Target: L-malyl-CoA/beta-methylmalyl-CoA lyase (citE1) from Haloarcula marismortui.

Target sequence: MTRLCRTFQTAPAAIPNDNSAKFLVSGLTSKGFQAPDWLVPDIEDGTAPSMKDEAVDNIIEHIPDHADDFAGDILPRVEWAYDDANARERGIEQVTRLAEAVGEELDGFVFPKVGRLDDVRDAAGVIADAERDAGLPEGTLEMAIILETAPGRSDLREICQYATDSRLSGLVFGPVDYTAELGGRTLDGERPRWDGLLEALSNETSAADIVAIGGPFDQLFHERAGVTYYNAEGYADQVAYEATIGIDGSWSLHPKQTEQANRIHMPTVEEMERDLHKIESFNEAKREGTGAVVVDGQMVDEATYKNFANTVKTVRAIDETHPAQTEAYYDDDLLARARDVELIFG

Starting nanobody, numbered sequentially: QVQLVESGGGMVQPGGSLRLSCAASGFTFSSYEMSWVRRAPGKGPEWVSYISSSGGSTSYADSVKGRFTISRDNAKNTLYLQMNSLKPEDTALYYCARGFTVYYRGTYLYGMDVWGQGTQVTVSS

Modelled complex:
Amino acid sequence: MTRLCRTFQTAPAAIPNDNSAKFLVSGLTSKGFQAPDWLVPDIEDGTAPSMKDEAVDNIIEHIPDHADDFAGDILPRVEWAYDDANARERGIEQVTRLAEAVGEELDGFVFPKVGRLDDVRDAAGVIADAERDAGLPEGTLEMAIILETAPGRSDLREICQYATDSRLSGLVFGPVDYTAELGGRTLDGERPRWDGLLEALSNETSAADIVAIGGPFDQLFHERAGVTYYNAEGYADQVAYEATIGIDGSWSLHPKQTEQANRIHMPTVEEMERDLHKIESFNEAKREGTGAVVVDGQMVDEATYKNFANTVKTVRAIDETHPAQTEAYYDDDLLARARDVELIFG
Amino acid sequence: QVQLVESGGGMVQPGGSLRLSCAASGFTFSSYEMSWVRRAPGKGPEWVSYISSSGGSTSYADSVKGRFTISRDNAKNTLYLQMNSLKPEDTALYYCARGFTVYYRGTYLYGMDVWGQGTQVTVSS
Repeated sequence: MTRLCRTFQTAPAAIPNDNSAKFLVSGLTSKGFQAPDWLVPDIEDGTAPSMKDEAVDNIIEHIPDHADDFAGDILPRVEWAYDDANARERGIEQVTRLAEAVGEELDGFVFPKVGRLDDVRDAAGVIADAERDAGLPEGTLEMAIILETAPGRSDLREICQYATDSRLSGLVFGPVDYTAELGGRTLDGERPRWDGLLEALSNETSAADIVAIGGPFDQLFHERAGVTYYNAEGYADQVAYEATIGIDGSWSLHPKQTEQANRIHMPTVEEMERDLHKIESFNEAKREGTGAVVVDGQMVDEATYKNFANTVKTVRAIDETHPAQTEAYYDDDLLARARDVELIFG
Repeated sequence: QVQLVESGGGMVQPGGSLRLSCAASGFTFSSYEMSWVRRAPGKGPEWVSYISSSGGSTSYADSVKGRFTISRDNAKNTLYLQMNSLKPEDTALYYCARGFTVYYRGTYLYGMDVWGQGTQVTVSS
């Protein structure tokens, strides 16, 4: 499991501003820990209905200028809805236009408001048709979907099983639309957490070896006595919870949230030291003909070795994409050990 | 790391003037919107003024309109607050604050994420 997506940052592809691409370009040019693993130029809910065509135009204009310098993946969110033929038609046009114009620079698409498995298959077919029409190799463009409808939730297992042998690489939770469809409510500022859904999402995506991504945290600012300030603690709490239950990445609405989520999803220095020591000790014991060894009071064998190897694989995936982040986060000696250690069992 | 350092406070008589400065470091100053916030003795924080990242848009609390002028020099990474016609009610600890804007669900949202330690302004006879 090395598909890197600590952060899923949506950026409106057009806003009502003289510089309508402001946030798109900001996302494409963010540096350091503000650089997301997945940037999502947002044509859908992030862009006003009157500006959808301008959003597509902005993506076509700005992606080529920045894609070579952008280390992460770029997956626009197009329009779609399982129960709205007009939204589906606009989404098909958007995928087709984007694949033709900038398909070589994109990594895939995000489809919102998907329904049951058949609707997910339809969305995948739209990408396949667009690849063929644009002359792109089959499978060039990945798909992520937003799980935010009752029918989609009902088919969660079937959808994840479909991903095993398809372009579907990630599921993202959309709590606002999901709550609205179920008739749920926010009372006294208390949002539903949907813990049961998130646990099911983590389980079913893990079974299919694809990524799970949590929903946005839109309580961005506190207000007190007319002063508004950033709610860093609220977001950090949500990201930490998501990480503890095995959600692979977090939704970000801004580079400030991206920085927090990227850092929280990093293996800690303590985790790295611990796991590298056990790997190195086991590798030495293996060369001496021993299949298991006790290190710091723990039996290390092939099964437990794989747990420690996951830490190194995660750091290597981050390091390959964002070497500036790993070089800032880990000291040189520790990072060199992570880069160099042989992973006998995978 | 990200740092905001205010200066230029002091004691002044009613009707006098002061100019506050805020030196910014550790981030791309010209990319962020900035504000001044003050805290009078025994009171909570009060927003005073705002300036856009380019300096082209400003706004002020009603209590200071016409008397205070916010400005910035992006080449020097410095924010300013010119305070004229000072009143005893302006006595406060004045903070420089970095902010940012998010466009979410059709609305611009603004808030502040980094604060300086403040500079004291005292207006008294």

All structures and binding effects described here are computed predictions, and none has been measured in a laboratory.

## Trial 1: Ser31Tyr/Leu109Arg

The starting nanobody is the first template. Its Ser31, in CDR1, has no stable target contact, while Leu109, in CDR3, rests against target Phe221. Edited by Ser31Tyr/Leu109Arg, it is predicted to bind about as strongly, so the template stays.

Tyr31 hydrogen-bonds to target Thr29, and Arg109 keeps the Phe221 contact, plausibly because its long stem can stand in for leucine. Binder Tyr104 loses its hydrogen bond to target Asp218, which may offset the new bond.

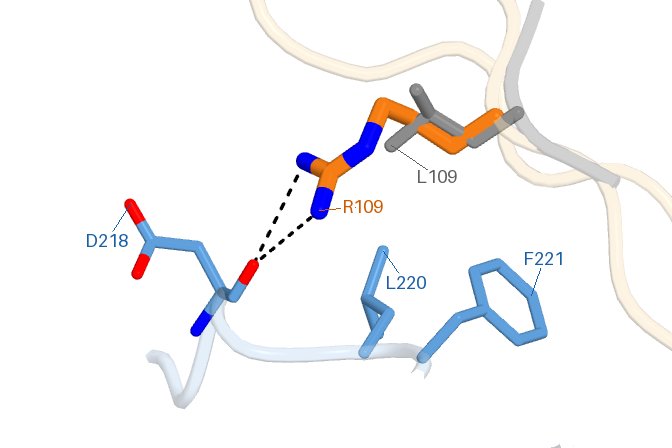
Leu109Arg, with the old side chain in gray, the new one in orange, and target Asp218, Leu220 and Phe221 in blue. Dashes in these pictures mark polar contacts in a single prediction; the discussion ignores those that don't recur across predictions.

## Trial 2: Glu33Tyr/Ser53Glu/Leu109Arg

In the template, Glu33 of CDR1 grazes target Lys22, Ser53 of CDR2 has no lasting contact, and Leu109 lies on target Phe221. My read on the prediction for Glu33Tyr/Ser53Glu/Leu109Arg: probably no real difference in affinity, and nothing carries forward.

Glu53 forms a salt bridge with target Lys22, while Tyr33 finds no steady partner. Arg109 still meets Phe221, and the bond from binder Tyr104 to target Asp218 again disappears. Gains and losses may cancel.

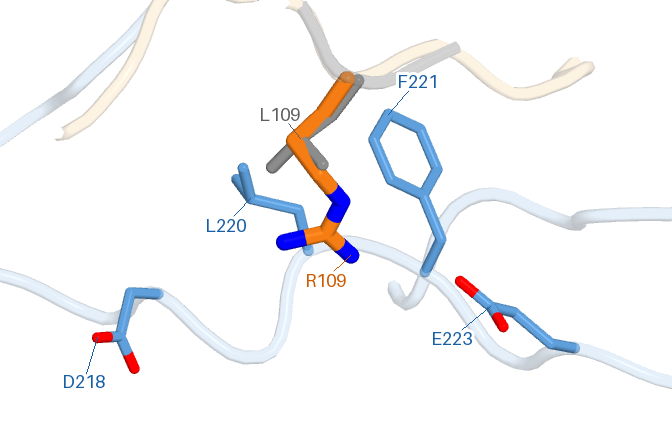
Leu109Arg beside target Asp218, Leu220, Phe221 and Glu223.

## Trial 3: Ser53Glu/Leu109Arg

This trial leaves binder Glu33 alone and edits only the unengaged Ser53 and Leu109, the partner of target Phe221. The Ser53Glu/Leu109Arg variant is a keeper, predicted to bind slightly better, and becomes the template.

Glu53 again pairs its negative charge with target Lys22. Arg109 lies against Phe221 and here also hydrogen-bonds to the backbone of target Asp218, though binder Tyr104 loses its bond to that residue. Only position 33 differs from trial 2, so tyrosine there seems to carry a small cost, perhaps by removing an acid near Lys22.

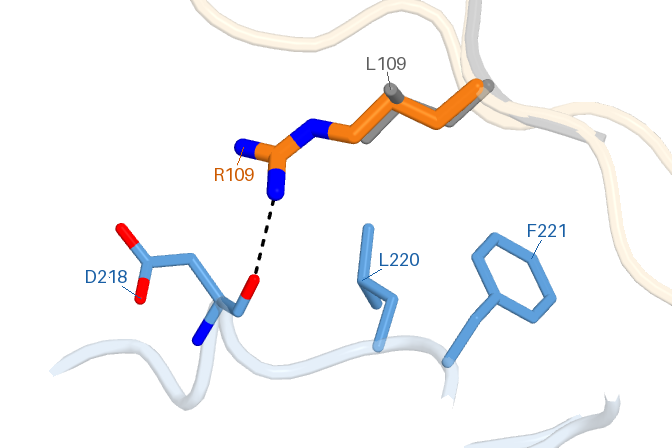
Leu109Arg with target Asp218, Leu220 and Phe221.

## Trial 4: Tyr110Trp

Binder Tyr110, in CDR3, hydrogen-bonds through its backbone to target Thr228. Modelling Tyr110Trp suggests poorer binding, and the edit is dropped.

Trp110 lacks that bond and only brushes target Phe221 and Thr228. A new contact between binder Met112 and target Val227 does not compensate. The larger ring probably shifts the backbone out of bonding position.

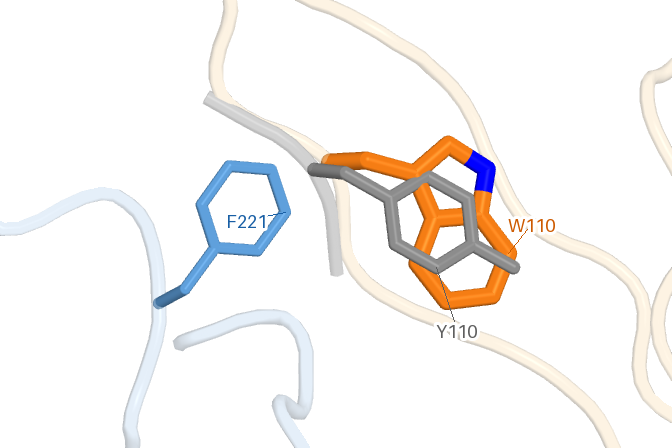
Tyr110Trp next to target Phe221.

## Trial 5: Ser31Gln/Tyr110Thr

These edits replace binder Ser31, which has no steady partner, and Tyr110, whose backbone bonds to target Thr228. In the prediction, the Ser31Gln/Tyr110Thr variant seems to bind less strongly than the template, which is retained.

Gln31 scarcely reaches target Thr29, Thr110 loses the backbone bond, and binder Asp113 loses its salt bridge to target Lys256. The two edits cannot be separated here. Still, both a larger and a smaller residue at 110 lose the same bond, suggesting that tyrosine's shape helps seat the loop.

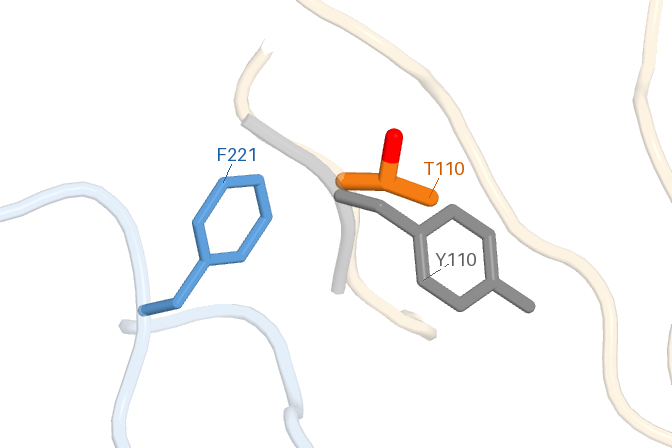
Tyr110Thr next to target Phe221.

## Trial 6: Thr101Tyr

Binder Thr101, in CDR3, lightly touches target Phe23 and His254. Checked in silico, Thr101Tyr looks like a downgrade and is not kept.

Tyr101 makes the same faint contacts despite its size, and binder Glu33 gains a salt bridge to target Lys22. The contacts do not explain the loss.

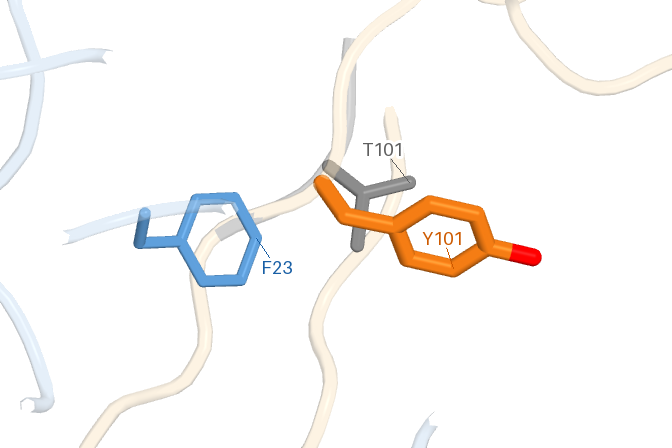
Thr101Tyr near target Phe23.

## Trial 7: Tyr32Trp/Pro45Arg

Binder Tyr32, in CDR1, skims target Gln34, and framework Pro45 sits against target Ala225 and Val227. If the template is edited by Tyr32Trp/Pro45Arg, it is expected to bind more strongly. Both edits carry forward.

Trp32 now lies against target His254, which binder Phe100 and Val102 also contact. Arg45 only grazes target Ala225, Val227 and Tyr229. The broad indole extending a packed cluster is a plausible reason for the gain, but neither edit is tested alone.

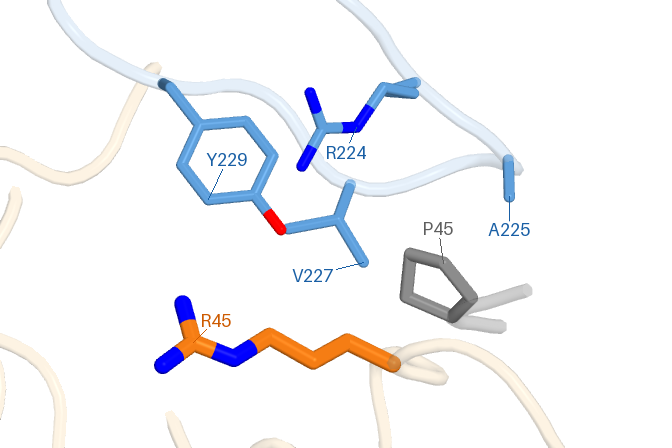
Pro45Arg with target Arg224, Ala225, Val227 and Tyr229.

## Trial 8: Pro88Ser/Arg109Lys

Binder Pro88, in the framework, has no stable target contact, and Arg109 leans on target Phe221. My read on the modelled Pro88Ser/Arg109Lys variant: probably no real change in affinity. The template stands.

Ser88 is equally unengaged, and Lys109 preserves the Phe221 contact, as its similarly long stem would suggest. Binder Trp32 gains packing with target Lys256 while binder Arg105 loses its salt bridge to target Asp45, possibly an even trade.

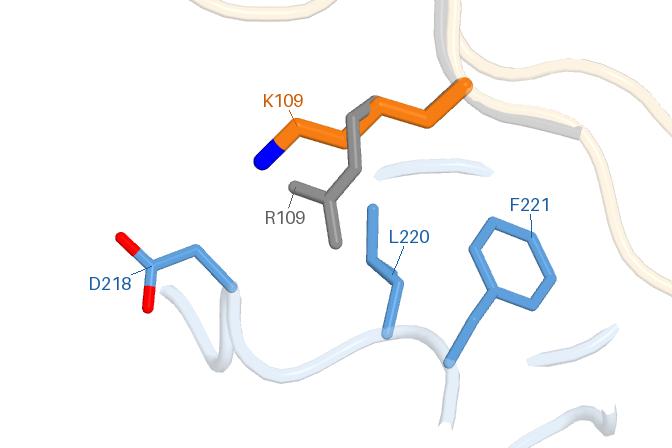
Arg109Lys beside target Asp218, Leu220 and Phe221.

## Trial 9: Tyr108Asn/Gly111Trp/Met112Trp

All three edits fall in CDR3. Tyr108 covers target Ile15 and Pro16 and hydrogen-bonds to the Pro16 backbone. Gly111 brushes target Phe221 and Thr228, and Met112 pairs backbone to backbone with target Thr228 and Tyr230. The Tyr108Asn/Gly111Trp/Met112Trp variant is one to drop, with far worse predicted binding.

The complex cannot be placed reliably, so there are no new contacts to read. Two bulky rings may keep CDR3 from pairing with the target strand, but no single edit can be blamed.

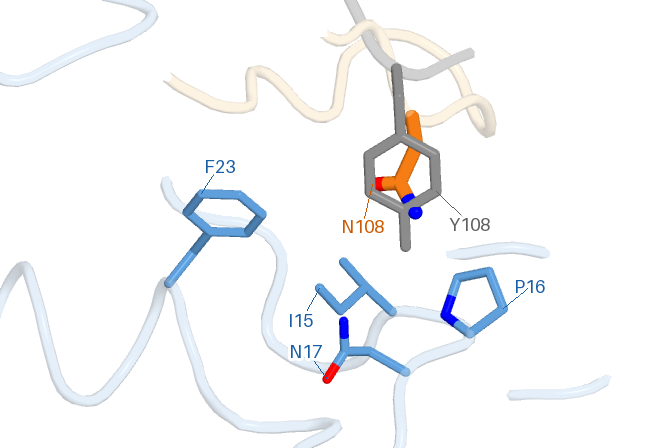
Tyr108Asn with target Ile15, Pro16, Asn17 and Phe23.

## Trial 10: Ser31Gln/Trp32Tyr/Arg45Pro

This trial reverses trial 7 and puts glutamine in place of the binder's unengaged Ser31. In the template, Trp32 meets target His254, and Arg45 skims target Ala225, Val227 and Tyr229. Computation suggests poorer binding for Ser31Gln/Trp32Tyr/Arg45Pro, so it is set aside.

Tyr32 hydrogen-bonds to target Gln34, Pro45 returns to Ala225 and Val227, and Gln31 finds no steady partner. Binder Glu33 also forms a salt bridge with target Lys22. These contacts apparently do not replace what Trp32 and Arg45 provide together, although Gln31 may share the blame.

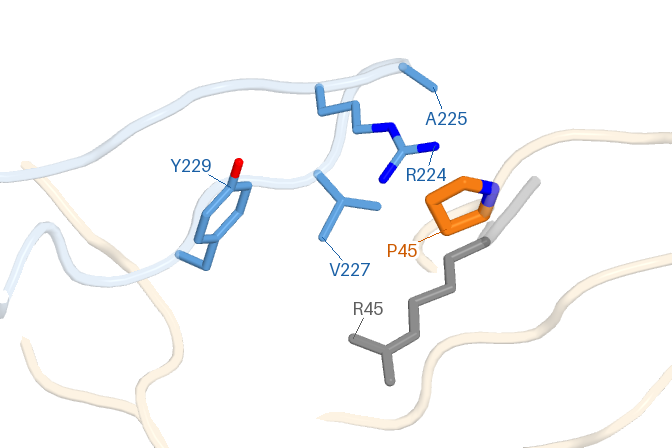
Arg45Pro with target Arg224, Ala225, Val227 and Tyr229.

## Trial 11: Trp32Tyr/Arg45Pro/Val102Trp

The same reversal at 32 and 45 now accompanies an edit of CDR3 Val102, which nestles against target Leu220 and His254. It seems from the prediction that Trp32Tyr/Arg45Pro/Val102Trp binds far less strongly than the template, and it is discarded.

Trp102 contacts target Phe23, Leu220 and Phe221 but leaves His254. Tyr32 moves onto target Lys22, and Pro45 lies on target Val227 and Tyr229. Binder Phe100 loses target Tyr230 and Lys256, while binder Tyr103 picks up target Gly46 and Thr47. The loss exceeds what undoing trial 7 should cost, suggesting that tryptophan is too large at 102 and displaces the loop.

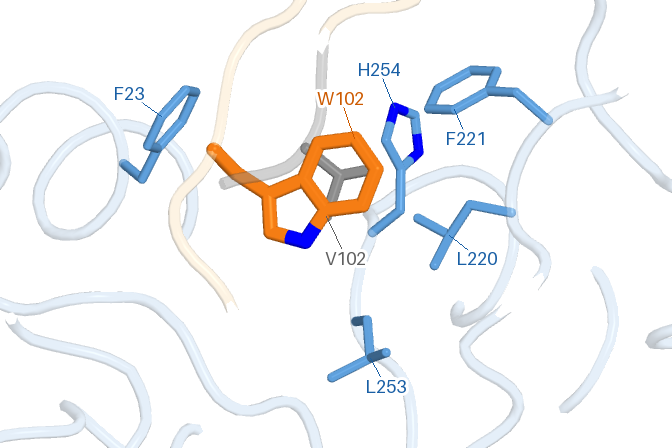
Val102Trp among target Phe23, Leu220, Phe221, Leu253 and His254.

## Trial 12: Ser31Arg/Ala75Val/Arg109Lys

Binder Ser31 and framework Ala75 have no lasting target contacts, and Arg109 rests on target Phe221. Checked in silico, Ser31Arg/Ala75Val/Arg109Lys looks like a slight upgrade and becomes the template.

Arg31 hydrogen-bonds to target Ser26, Thr29 and Ser30, and to the Ser26 backbone. Val75 stays unengaged, and Lys109 keeps Phe221. Arginine's reach and hydrogen-bond donors suit this hydroxyl-rich patch and may explain the gain, though the edit is not isolated.

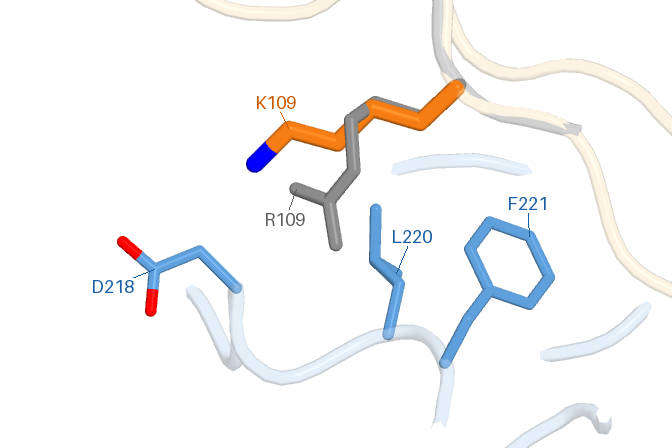
Arg109Lys near target Asp218, Leu220 and Phe221.

## Trial 13: Tyr108Ile

Binder Tyr108 lies across target Ile15 and Pro16 and bonds to the Pro16 backbone. With Tyr108Ile, the binder is predicted to hold the target about as strongly, and the template keeps tyrosine.

Ile108 makes no stable target contact, so tyrosine's interactions appear to contribute little. That points tentatively to the tryptophans as the problem in trial 9, although asparagine need not behave like isoleucine.

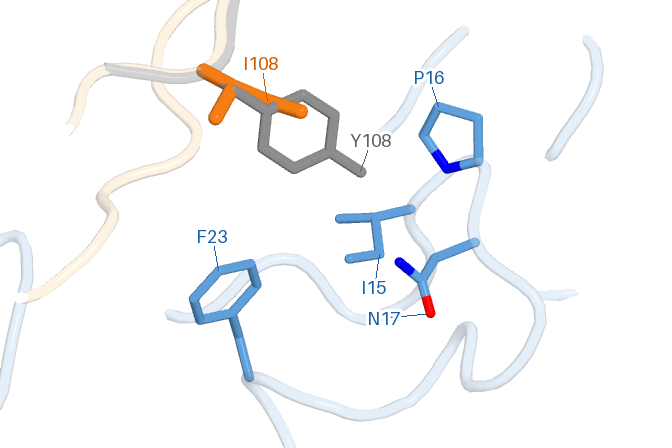
Tyr108Ile with target Ile15, Pro16, Asn17 and Phe23.

## Trial 14: Met112Ile

Binder Met112 shares backbone hydrogen bonds with target Thr228 and Tyr230. My read on the prediction for Met112Ile: probably a loss in affinity, so methionine stays.

Ile112 keeps those bonds and adds packing against target Tyr229. Binder Arg31, however, gives up target Ser26 and Ser30 and settles onto Thr29. The branched side chain may tilt the binder slightly, but that link is uncertain.

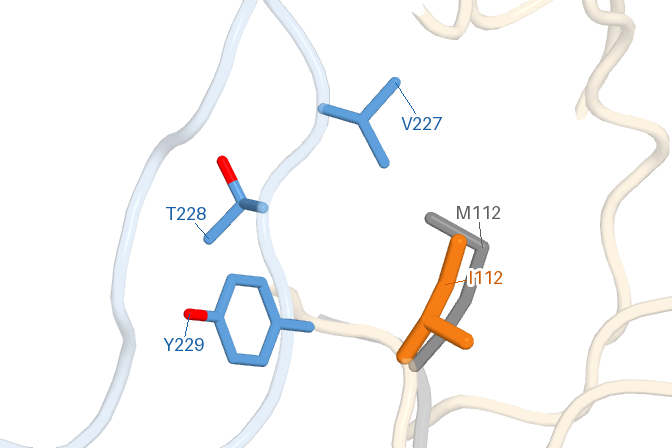
Met112Ile beside target Val227, Thr228 and Tyr229.

## What the predictions favor

The best design is the template from trial 12, carrying Ser31Arg/Tyr32Trp/Pro45Arg/Ser53Glu/Ala75Val/Leu109Lys. It is predicted to bind far better than the starting nanobody, with a confidently modelled interface.

Final sequence: QVQLVESGGGMVQPGGSLRLSCAASGFTFSRWEMSWVRRAPGKGREWVSYISESGGSTSYADSVKGRFTISRDNVKNTLYLQMNSLKPEDTALYYCARGFTVYYRGTYKYGMDVWGQGTQVTVSS

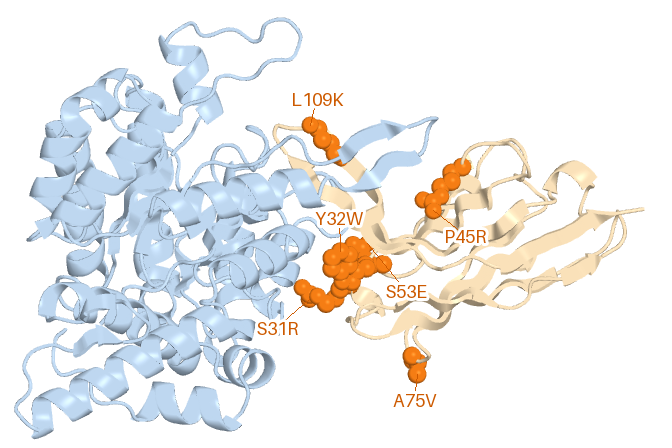
The final complex, with the target in pale blue, the binder in pale orange, and side chains that differ from the start as orange spheres.

CDR3 carries most of the modelled interface. Its aromatic Phe100 meets target Phe221, Tyr230, His254 and Lys256, and its compact Val102 fits against target Leu220 and His254. Binder Tyr103 covers target Pro12, Ile15, Pro16 and Phe23, while binder Tyr104 rests on target Asp218 and Leu253. Salt bridges join binder Arg105 to target Asp45 and Asp177, and binder Asp113 to target Lys256. Of these positions only 102 is edited, so the case for the others rests on contacts alone.

Along the target strand from Val227 to Tyr230, where framework Trp115 also packs, the predictions favor keeping binder Tyr110, Gly111 and Met112. Around this core, they favor a long hydrogen-bond donor at binder position 31, tryptophan at 32 together with arginine at 45, and an acid at 53 facing target Lys22, all inferred from combined edits. Binder position 109 accepts leucine, arginine or lysine against target Phe221, and 108 tolerates isoleucine.

The predictions disfavor Thr101Tyr, Tyr110Trp and Met112Ile individually, as well as the combinations containing threonine at 110 or tryptophan at 102, 111 or 112. They favor preserving the shape of CDR3 and seeking added contacts through CDR1 and CDR2.